The target was 5-formyltetrahydrofolate cyclo-ligase from Planococcaceae.

Target sequence: MDKRTQRKKVLSLLQEMTTTEYKQKSAIIVDRLLEDPAFLAAQTIGITISAFPEVATWDLIEKCWGRGKRVVVPKCHRVSRTLDFHAIEHKNQLEVVYMNLQEPIVSKTLYIEPKDIDLLIVPGVVFSKEGFRIGFGGGYYDRFLASFSGATCSLAFDCQVAESIPVEPHDLPVQRIFTESKIITPKAVDR

Starting binder sequence: SDIDELLEEWEKLFEEFLEELERSGGDEDDEFFYELMLIRLRQFKQYLEQRRGEKDERDSDFS

Folding the sequences together gives this model.
Amino acid sequence: MDKRTQRKKVLSLLQEMTTTEYKQKSAIIVDRLLEDPAFLAAQTIGITISAFPEVATWDLIEKCWGRGKRVVVPKCHRVSRTLDFHAIEHKNQLEVVYMNLQEPIVSKTLYIEPKDIDLLIVPGVVFSKEGFRIGFGGGYYDRFLASFSGATCSLAFDCQVAESIPVEPHDLPVQRIFTESKIITPKAVDR
Amino acid sequence: SDIDELLEEWEKLFEEFLEELERSGGDEDDEFFYELMLIRLRQFKQYLEQRRGEKDERDSDFS
């Protein structure tokens, strides 16, 4: 099944969730992450400010702050297709870019170098049991991951996990995937 | 209202542009971007409709 078809299938399934199901499943997924050793050990965590149909992350961000952890959020640079991460301590340090998509206000936030991010929560649309992802387009996270050395994971609904996805030689898998029903820990693969 | 009309216009434009991309064999990433934007736009419309319903119910209970 090609990338376009898998994205469309998953998007259709995601849209079938009621608002209540979406919030309840997101909370279960977040609770699983909160108990994970990589999360517990991390001081600086990269998190996307998510919008439907992505797993909701705002409660996770607030819980990170409540535990004294530093939250860094991405800003996209469309020409270079790169990501810069900036620390946020409050909602008022964010600006809306497109229809509920939010990014850090550069002048109000501190840039954080990739080497200082302990755990990165990587977004995606479709995930494999081997930890590979079909993303939102543009290859932003694949490019970022090429030189990233911290721990990686993803938050996903069960319906976002497929038997297989198309994988290219430079694609990098995440180390764990948290769903409402389970935690997927892919085996290490040689590159 | 002006917002309702604007949202309907945006939805129609995104649908038409998405049809053109599919017909012309356009970039899959661009196609997905507009599909996602349509989902988010429709969710925002539903949110606004729900808030108006809640407001109308409060007003109708006032005697």
């Amino acid at each position: 099944m090609d990338k376009r078809t898998q994205r469309k299938k998953v998007l259709s399934l995601l849209q079938e969730m009621t608002t209540t199901e979406y919030k309840q499943k997101s909370a279960i997924i977040v609770d699983r992450l909160l108990e994970d050793p990589a999360f517990l050990a991390a001081q600086t965590i990269g998190i996307t400010i998510s919008a439907f149909p992505e797993v909701a992350t705002w409660d996770l961000i607030e819980k990170c702050w409540g535990r004294g952890k530093r939250v860094v959020v991405p800003k996209c640079h469309r020409v270079s297709r790169t990501l810069d991460f900036h620390a946020i301590e409050h909602k008022n340090q964010l600006e809306v870019v497109y229809m509920n998509l939010q990014e850090p206000i550069v002048s109000k936030t501190l840039y954080i170098e990739p080497k200082d991010i302990d755990l990165l929560i990587v977004p995606g649309v479709v995930f494999s049991k081997e930890g590979f992802r079909i993303g939102f387009g543009g290859g932003y996270y694949d490019r970022f991951l090429a030189s990233f050395s911290g721990a990686t994971c993803s938050l996903a609904f069960d319906c976002q996990v497929a038997e297989s996805i198309p994988v290219e030689p430079h694609d990098l898998p995440v180390q764990r995937i948290f769903t409402e029903s389970k935690i997927i820990t892919p085996k290490a693969v040689d590159r | 209202s002006d917002i309702d009309e604007l949202l309907e216009e945006w939805e129609k434009l995104f649908e038409e542009f998405l049809e053109e991309l599919e017909r012309s064999g356009g970039d899959e990433d661009d196609e997905f971007f507009y599909e996602l934007m349509l989902i988010r736009l429709r969710q925002f419309k539903q949110y606004l409709e729900q808030r108006r319903g809640e407001k109308d119910e409060r007003d109708s209970d006032f005697s």

All structures here were computed, as was every verdict on whether a mutation strengthened, weakened or maintained binding; nothing was measured.

The first round combined D29H, I39H and R40Y in the binder's second helix. Asp29 had formed salt bridges with the target's Lys3 and Arg7 and met its Gly137 and Gly138, while Ile39 lay against Leu11, Gln15 and Phe52. Arg40 had paired with the target's Glu54 and hydrogen-bonded to the backbone of Ala51 and Phe52. The combination was predicted to be very harmful, and no reliable binding arrangement emerged. Removing charged partners and a hydrophobic contact together probably cost too much, and the starting design remained the current lead.

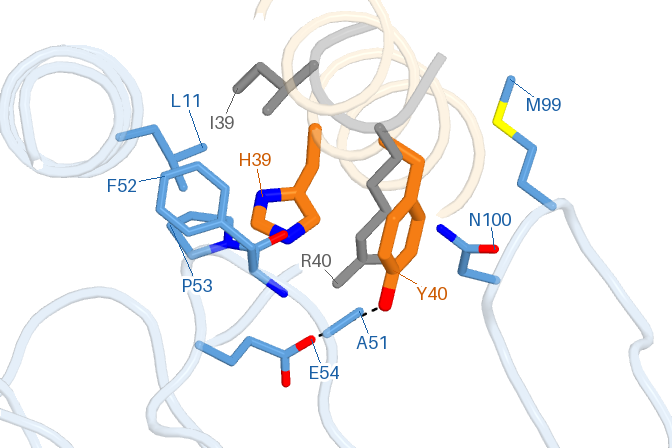
R40Y and I39H near the target's Leu11, Phe52 and Glu54, with old side chains in gray, new ones in orange and target residues in blue. These views use one predicted model apiece and draw its polar contacts as dashes; the text goes by what most predictions agree on, which may be fewer bonds.

Round two tried Q43R farther along that helix, where the glutamine had rested on the target's Phe52. This mutation was predicted to be helpful and gave a new current lead. Arg43 kept the Phe52 contact and added hydrogen bonds to the target's Thr19 and the backbone of Met17. Its greater length probably brought hydrogen-bond donors within reach of groups that glutamine had missed.

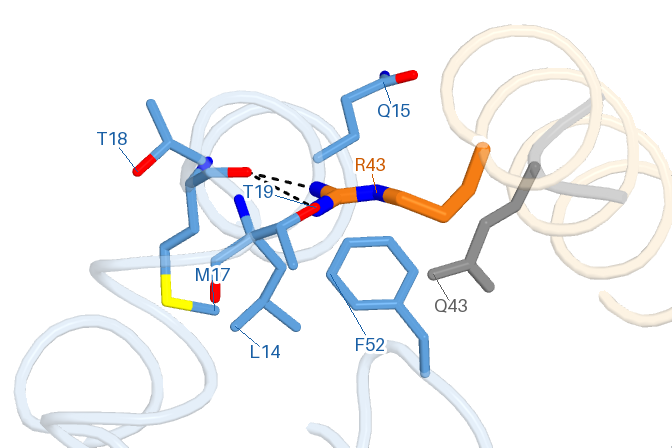
Q43R beside the target's Met17, Thr19 and Phe52.

E28Q, F32M and R40K came next. In the current lead, Glu28 touched the target's Arg4 and Arg7, Phe32 sat among Arg7, Leu11, Val125 and Phe136, and Arg40 engaged Phe52, Asn100 and Glu54. The set was predicted to be harmful and was dropped. Gln28 only grazed its neighbors, Met32 lost Val125, and Lys40 kept just the backbone hydrogen bond to Phe52. Salt bridges to the target's Arg7 and Lys8 also vanished elsewhere, suggesting that these conservative substitutions together loosened the helix's fit.

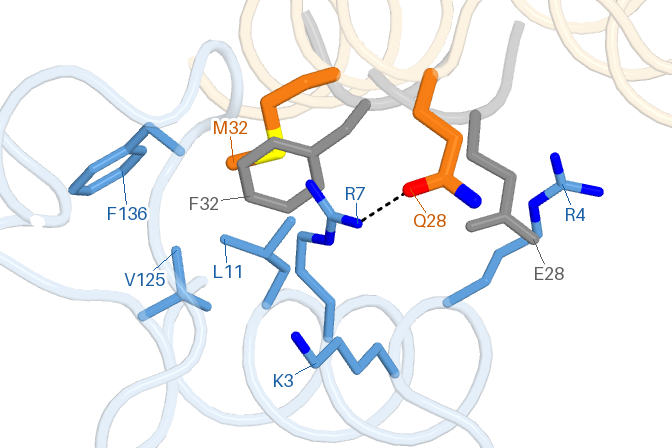
F32M and E28Q with the target's Arg4, Arg7, Leu11, Val125 and Phe136.

Round four placed L13D in the binder's first helix, at a leucine with no lasting target contact. The prediction was that it was harmless, with no real gain, so it was not kept. Asp13 also stayed clear of the target, which probably explained why such a large chemical change mattered so little.

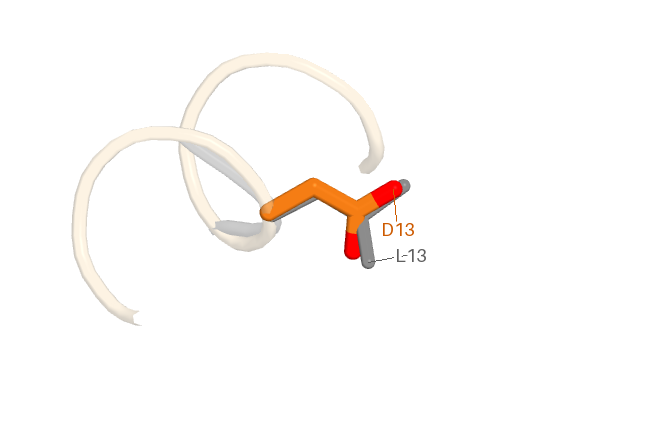
L13D, with no target residue near enough to be drawn.

In round five, E31D, F32L and M37I were made together. Glu31 had paired with the target's Arg4 and Lys8, Phe32 had occupied its hydrophobic patch, and Met37 had touched the target's Met99. These mutations were predicted to be harmful and were discarded. The shorter Asp31 no longer reached Lys8, and Leu32 lost the target's Leu11 and Val125. Ile37 added Tyr98, and other contacts appeared nearby, but these apparently did not make up for the losses.

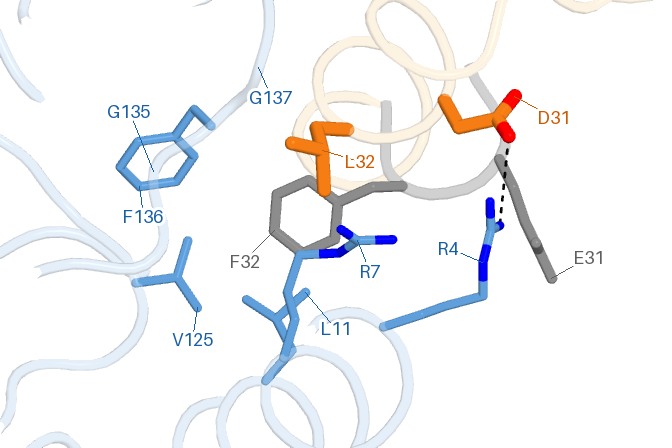
F32L and E31D near the target's Arg4, Arg7, Leu11 and Phe136.

Round six brought D29E, F32G and R43E. Asp29 had paired with the target's Lys3 and Arg7, Phe32 had covered Leu11, Val125 and Phe136, and Arg43 had bonded to Met17 and Thr19. The trio was predicted to be severely harmful, leaving no credible pose, and was rejected. Glycine offers no side chain for packing and tends to weaken helices, while glutamate cannot donate hydrogen bonds as arginine does. Either could have contributed.

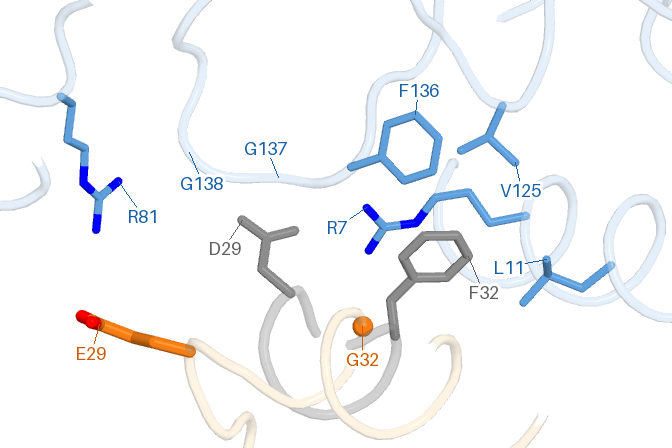
D29E and F32G, laid onto the earlier design's pose, near the target's Arg7, Leu11, Val125 and Phe136.

F32L, L36V and R40I altered successive turns of the second helix. Phe32 and Leu36 had both touched the target's Phe136, Leu36 also met Pro53, and Arg40 engaged Phe52, Asn100 and Glu54. Predicted to be harmful, this variant did not replace the current lead. Leu32 again missed Leu11 and Val125, Val36 only brushed Pro53 and Asn100, and Ile40 retained Asn100 alone. The smaller side chains probably left this face underfilled, and isoleucine could not supply arginine's polar bonds.

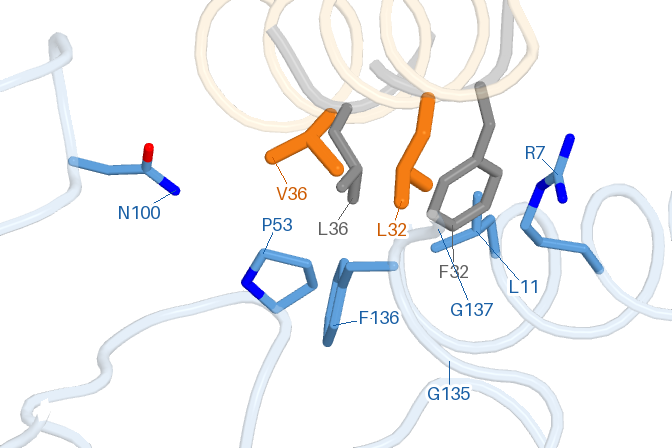
F32L and L36V facing the target's Leu11, Pro53, Asn100 and Phe136.

Round eight joined F32L with I39T and R40T. The original Phe32 and Ile39 had flanked the target's Leu11, and both Ile39 and Arg40 had met its Phe52. The result was predicted to be very harmful, with no dependable complex, and was set aside. Threonine is short, partly polar and a modest helix former, so lost packing and a less stable helix were both plausible causes.

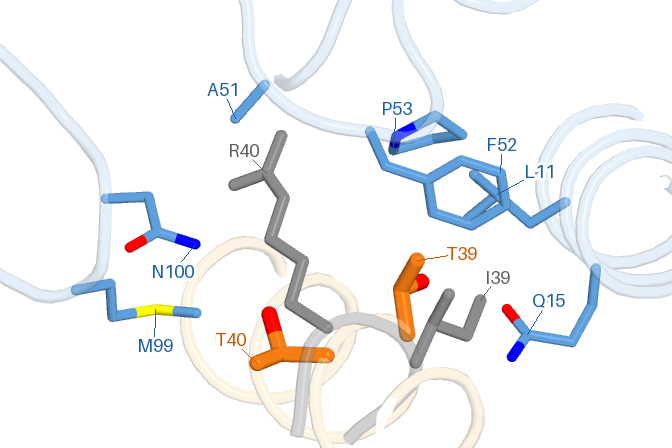
I39T and R40T by the target's Leu11, Gln15, Phe52 and Asn100.

F17Y, in round nine, added a hydroxyl to a first-helix ring that made no persistent target contact. It was predicted to be harmless but offered no advantage, and the current lead stood. Tyr17 found no steady partner on the target either, so the hydroxyl seemed to have nothing to contribute.

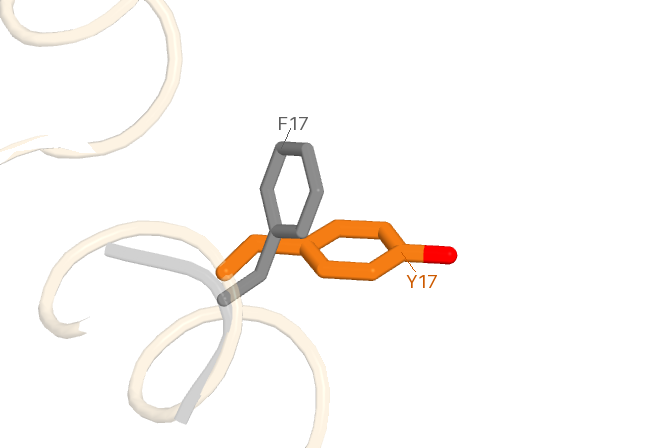
F17Y, with no target residue close enough to show.

Round ten tested E22L, I39Y and R43Y. Glu22 had formed a salt bridge with the target's Lys8, Ile39 had fitted against Leu11, Gln15 and Phe52, and Arg43 had reached Met17 and Thr19. Together they were predicted to be highly harmful and were abandoned. No trustworthy pose remained to inspect, but a bulky ring at 39 may have crowded the interface while the other mutations removed polar links.

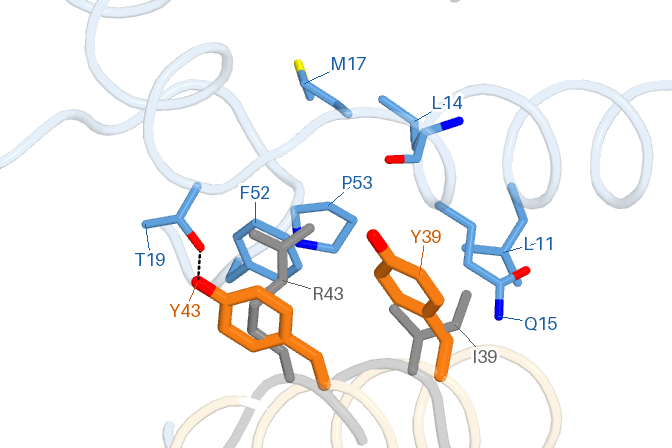
I39Y and R43Y near the target's Leu11, Gln15, Met17, Thr19 and Phe52.

Round eleven examined R40Y alone, replacing the arginine that contacted the target's Asn100, paired with Glu54 and bonded to the Phe52 backbone. This single mutation was predicted to be very harmful and was not retained. The binder again lacked a convincing pose, so R40Y could have been enough to explain the first round. A rigid, neutral ring probably could not reproduce the reach and hydrogen bonding of arginine.

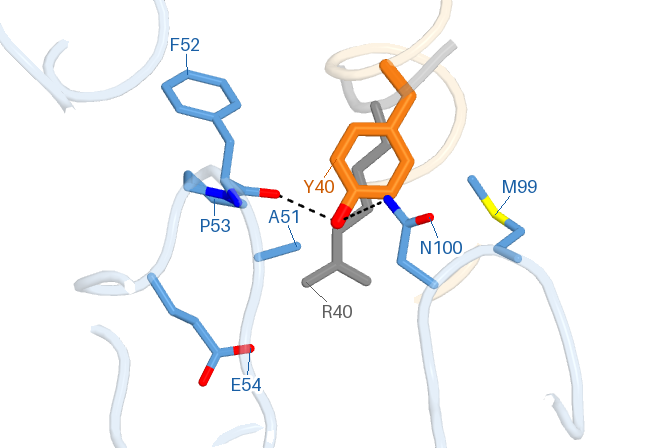
R40Y among the target's Ala51, Phe52, Glu54 and Asn100.

L13D returned in round twelve, alongside F14L and I39V. Neither Leu13 nor Phe14 had held steady contact with the target, whereas Ile39 touched its Leu11, Gln15 and Phe52. The combination was predicted to be helpful, and all three mutations entered the current lead. Val39 kept the same partners, Asp13 and Leu14 remained off the target, and the binder's Glu28 gained a salt bridge with the target's Arg4. These contacts did not clearly explain the gain. L13D had been neutral alone, but the other two were never separated.

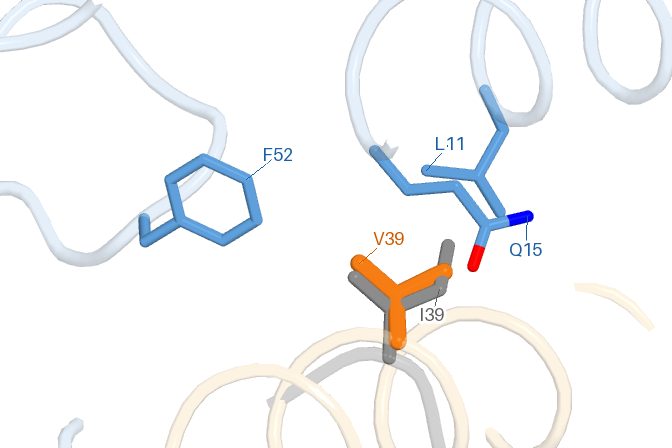
I39V against the target's Leu11, Gln15 and Phe52.

Round thirteen shortened an acidic side chain with E28D. Glu28 had by then been pairing with the target's Lys3 and Arg4, with a backbone hydrogen bond to Arg7. The mutation was predicted to be harmless, though no better, and glutamate stayed. Asp28 lost Lys3 but kept the Arg4 and Arg7 interactions, suggesting that either acid could serve here.

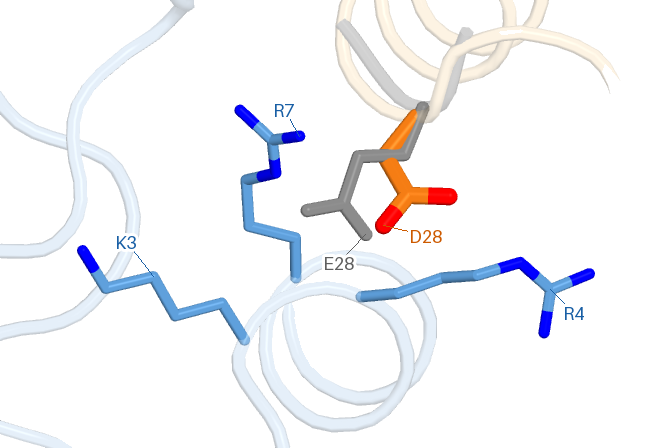
E28D next to the target's Lys3, Arg4 and Arg7.

R42H replaced an arginine that only skimmed the target's Gln15. It was predicted to leave binding essentially unchanged and was not adopted. His42 made similarly faint contact, as might be expected at the rim of an interface. The salt bridge from the binder's Glu28 to the target's Arg4 disappeared without evident cost.

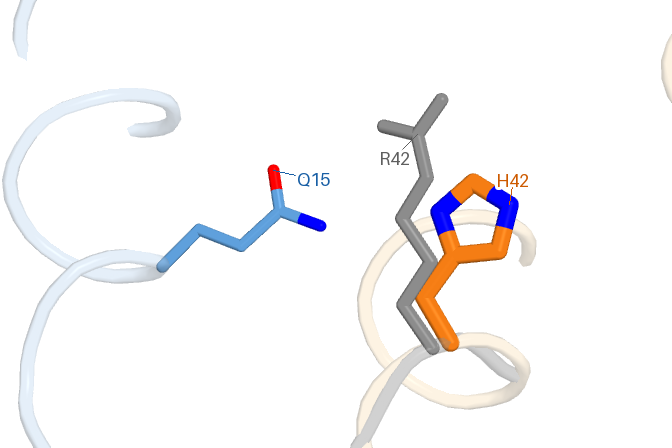
R42H beside the target's Gln15.

Round fifteen introduced L36F, where leucine had lain against the target's Pro53 and Phe136. The larger residue was predicted to be helpful, and this variant became the current lead. Phe36 held both partners and extended to Glu54, probably filling the space more completely. The binder's first helix also engaged more closely, with Trp10 meeting the target's Tyr98 and Asn100 and Leu14 meeting Met99. The binder's Glu22 and Glu28 lost salt bridges to Lys8 and Arg4, but the added packing apparently outweighed that.

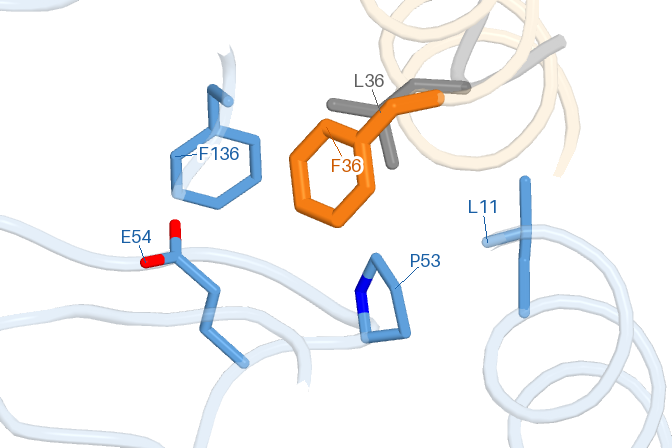
L36F with the target's Leu11, Pro53, Glu54 and Phe136.

L6R put a positive charge early in the first helix, where leucine had no regular target partner. This was predicted to be harmless, without enough benefit to keep. Arg6 just reached the target's Val96, probably too lightly to matter, and the binder's Phe32 lost its contact with the target's Phe136.

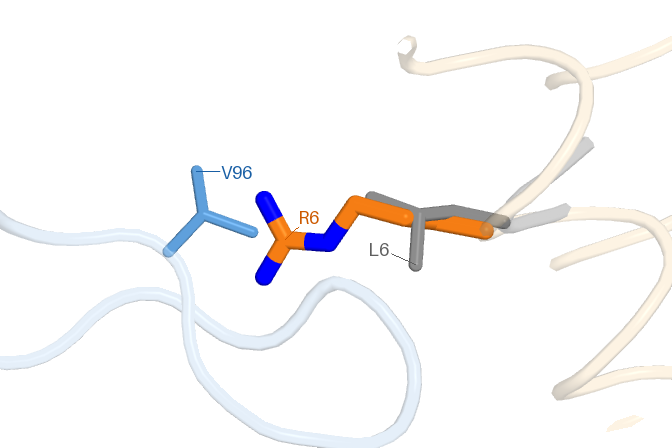
L6R near the target's Val96.

Round seventeen combined E31I, F32L and V39I. Glu31 had paired with the target's Arg4 and Lys8, Phe32 had contacted Arg7, Leu11, Val125 and Phe136, and Val39 had touched Leu11, Gln15, Phe52 and Pro53. The set was predicted to be strongly harmful and was turned down. Ile31 could form no salt bridges, Leu32 lost Leu11 while adding Gly135, and Ile39 kept valine's partners. The binder's Trp10 and Leu14 also gave up their recent gains. Lost charge pairing and poorer packing probably shared the blame, despite new salt bridges from Glu22 and Glu28.

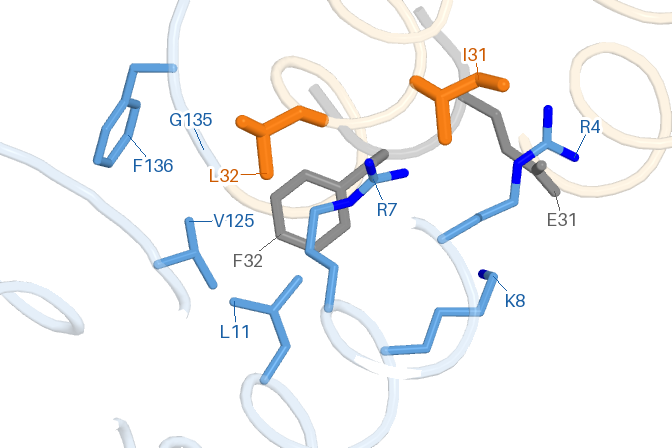
F32L and E31I by the target's Arg4, Lys8, Leu11, Val125 and Phe136.

Round eighteen made E31D, F33L and R40L. Glu31 had engaged the target's Arg4 and Lys8, and Phe33 had rested on Met99. Arg40 now lay against the target's Ala51 and Leu101 and bonded to the backbone of Met99 and Asn100. These mutations were predicted to be very harmful, yielding no reliable pose, and were not kept. Leucine could not replace arginine's hydrogen bonds, a plausible cause, although the other mutations may have contributed.

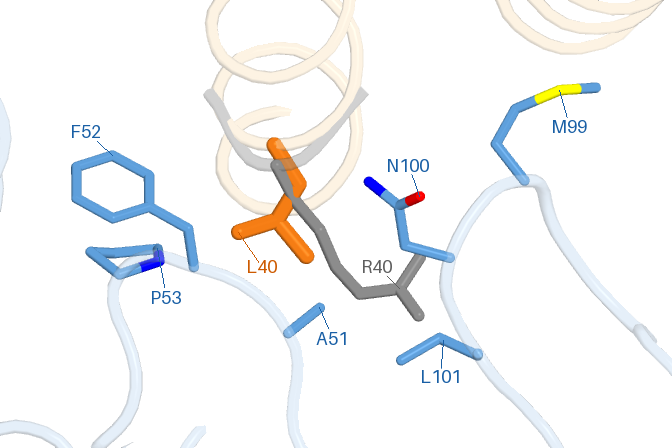
R40L among the target's Ala51, Met99, Asn100 and Leu101.

The best design overall came from round fifteen and carried L13D, F14L, L36F, I39V and Q43R. It was predicted to bind far better than the starting design, with a confidently modelled interface.

Final binder sequence: SDIDELLEEWEKDLEEFLEELERSGGDEDDEFFYEFMLVRLRRFKQYLEQRRGEKDERDSDFS

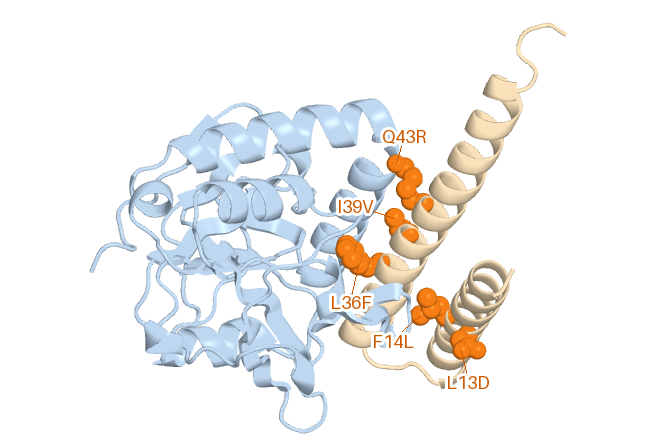
The final complex, with the target pale blue, the binder pale orange and side chains that differ from the start as orange spheres.

For this target, the predictions favored a helix with acidic residues at one end, a hydrophobic middle and arginines at the other end. The binder's Asp29, Glu31 and Glu35 complemented the target's Lys3, Arg4, Arg7 and Lys8, and position 28 accepted either acid. In the middle, the preferred residues were Phe32 against the target's Leu11, Val125 and Phe136, Phe36 against Pro53 and Phe136, and a compact valine or isoleucine at 39 beside Phe52. Arg40 and Arg43 supplied long hydrogen-bond donors for the target's backbone, near Met99 and Asn100 and near Gln15 and Met17, respectively. The binder's Trp10, Leu14, Phe33, Tyr34 and Met37 gathered around the target's Met99, and Asp13 ultimately hydrogen-bonded to Tyr98. Binder positions 6, 17 and 42 tolerated the substitutions tried.

The predictions argued most directly against tyrosine at 40, and every variant lacking Arg40 fared worse. They also disfavored replacing Phe32, shrinking position 36, putting polar or bulky residues at 39, and altering Asp29 or Glu31, although those mutations were only tested in combinations.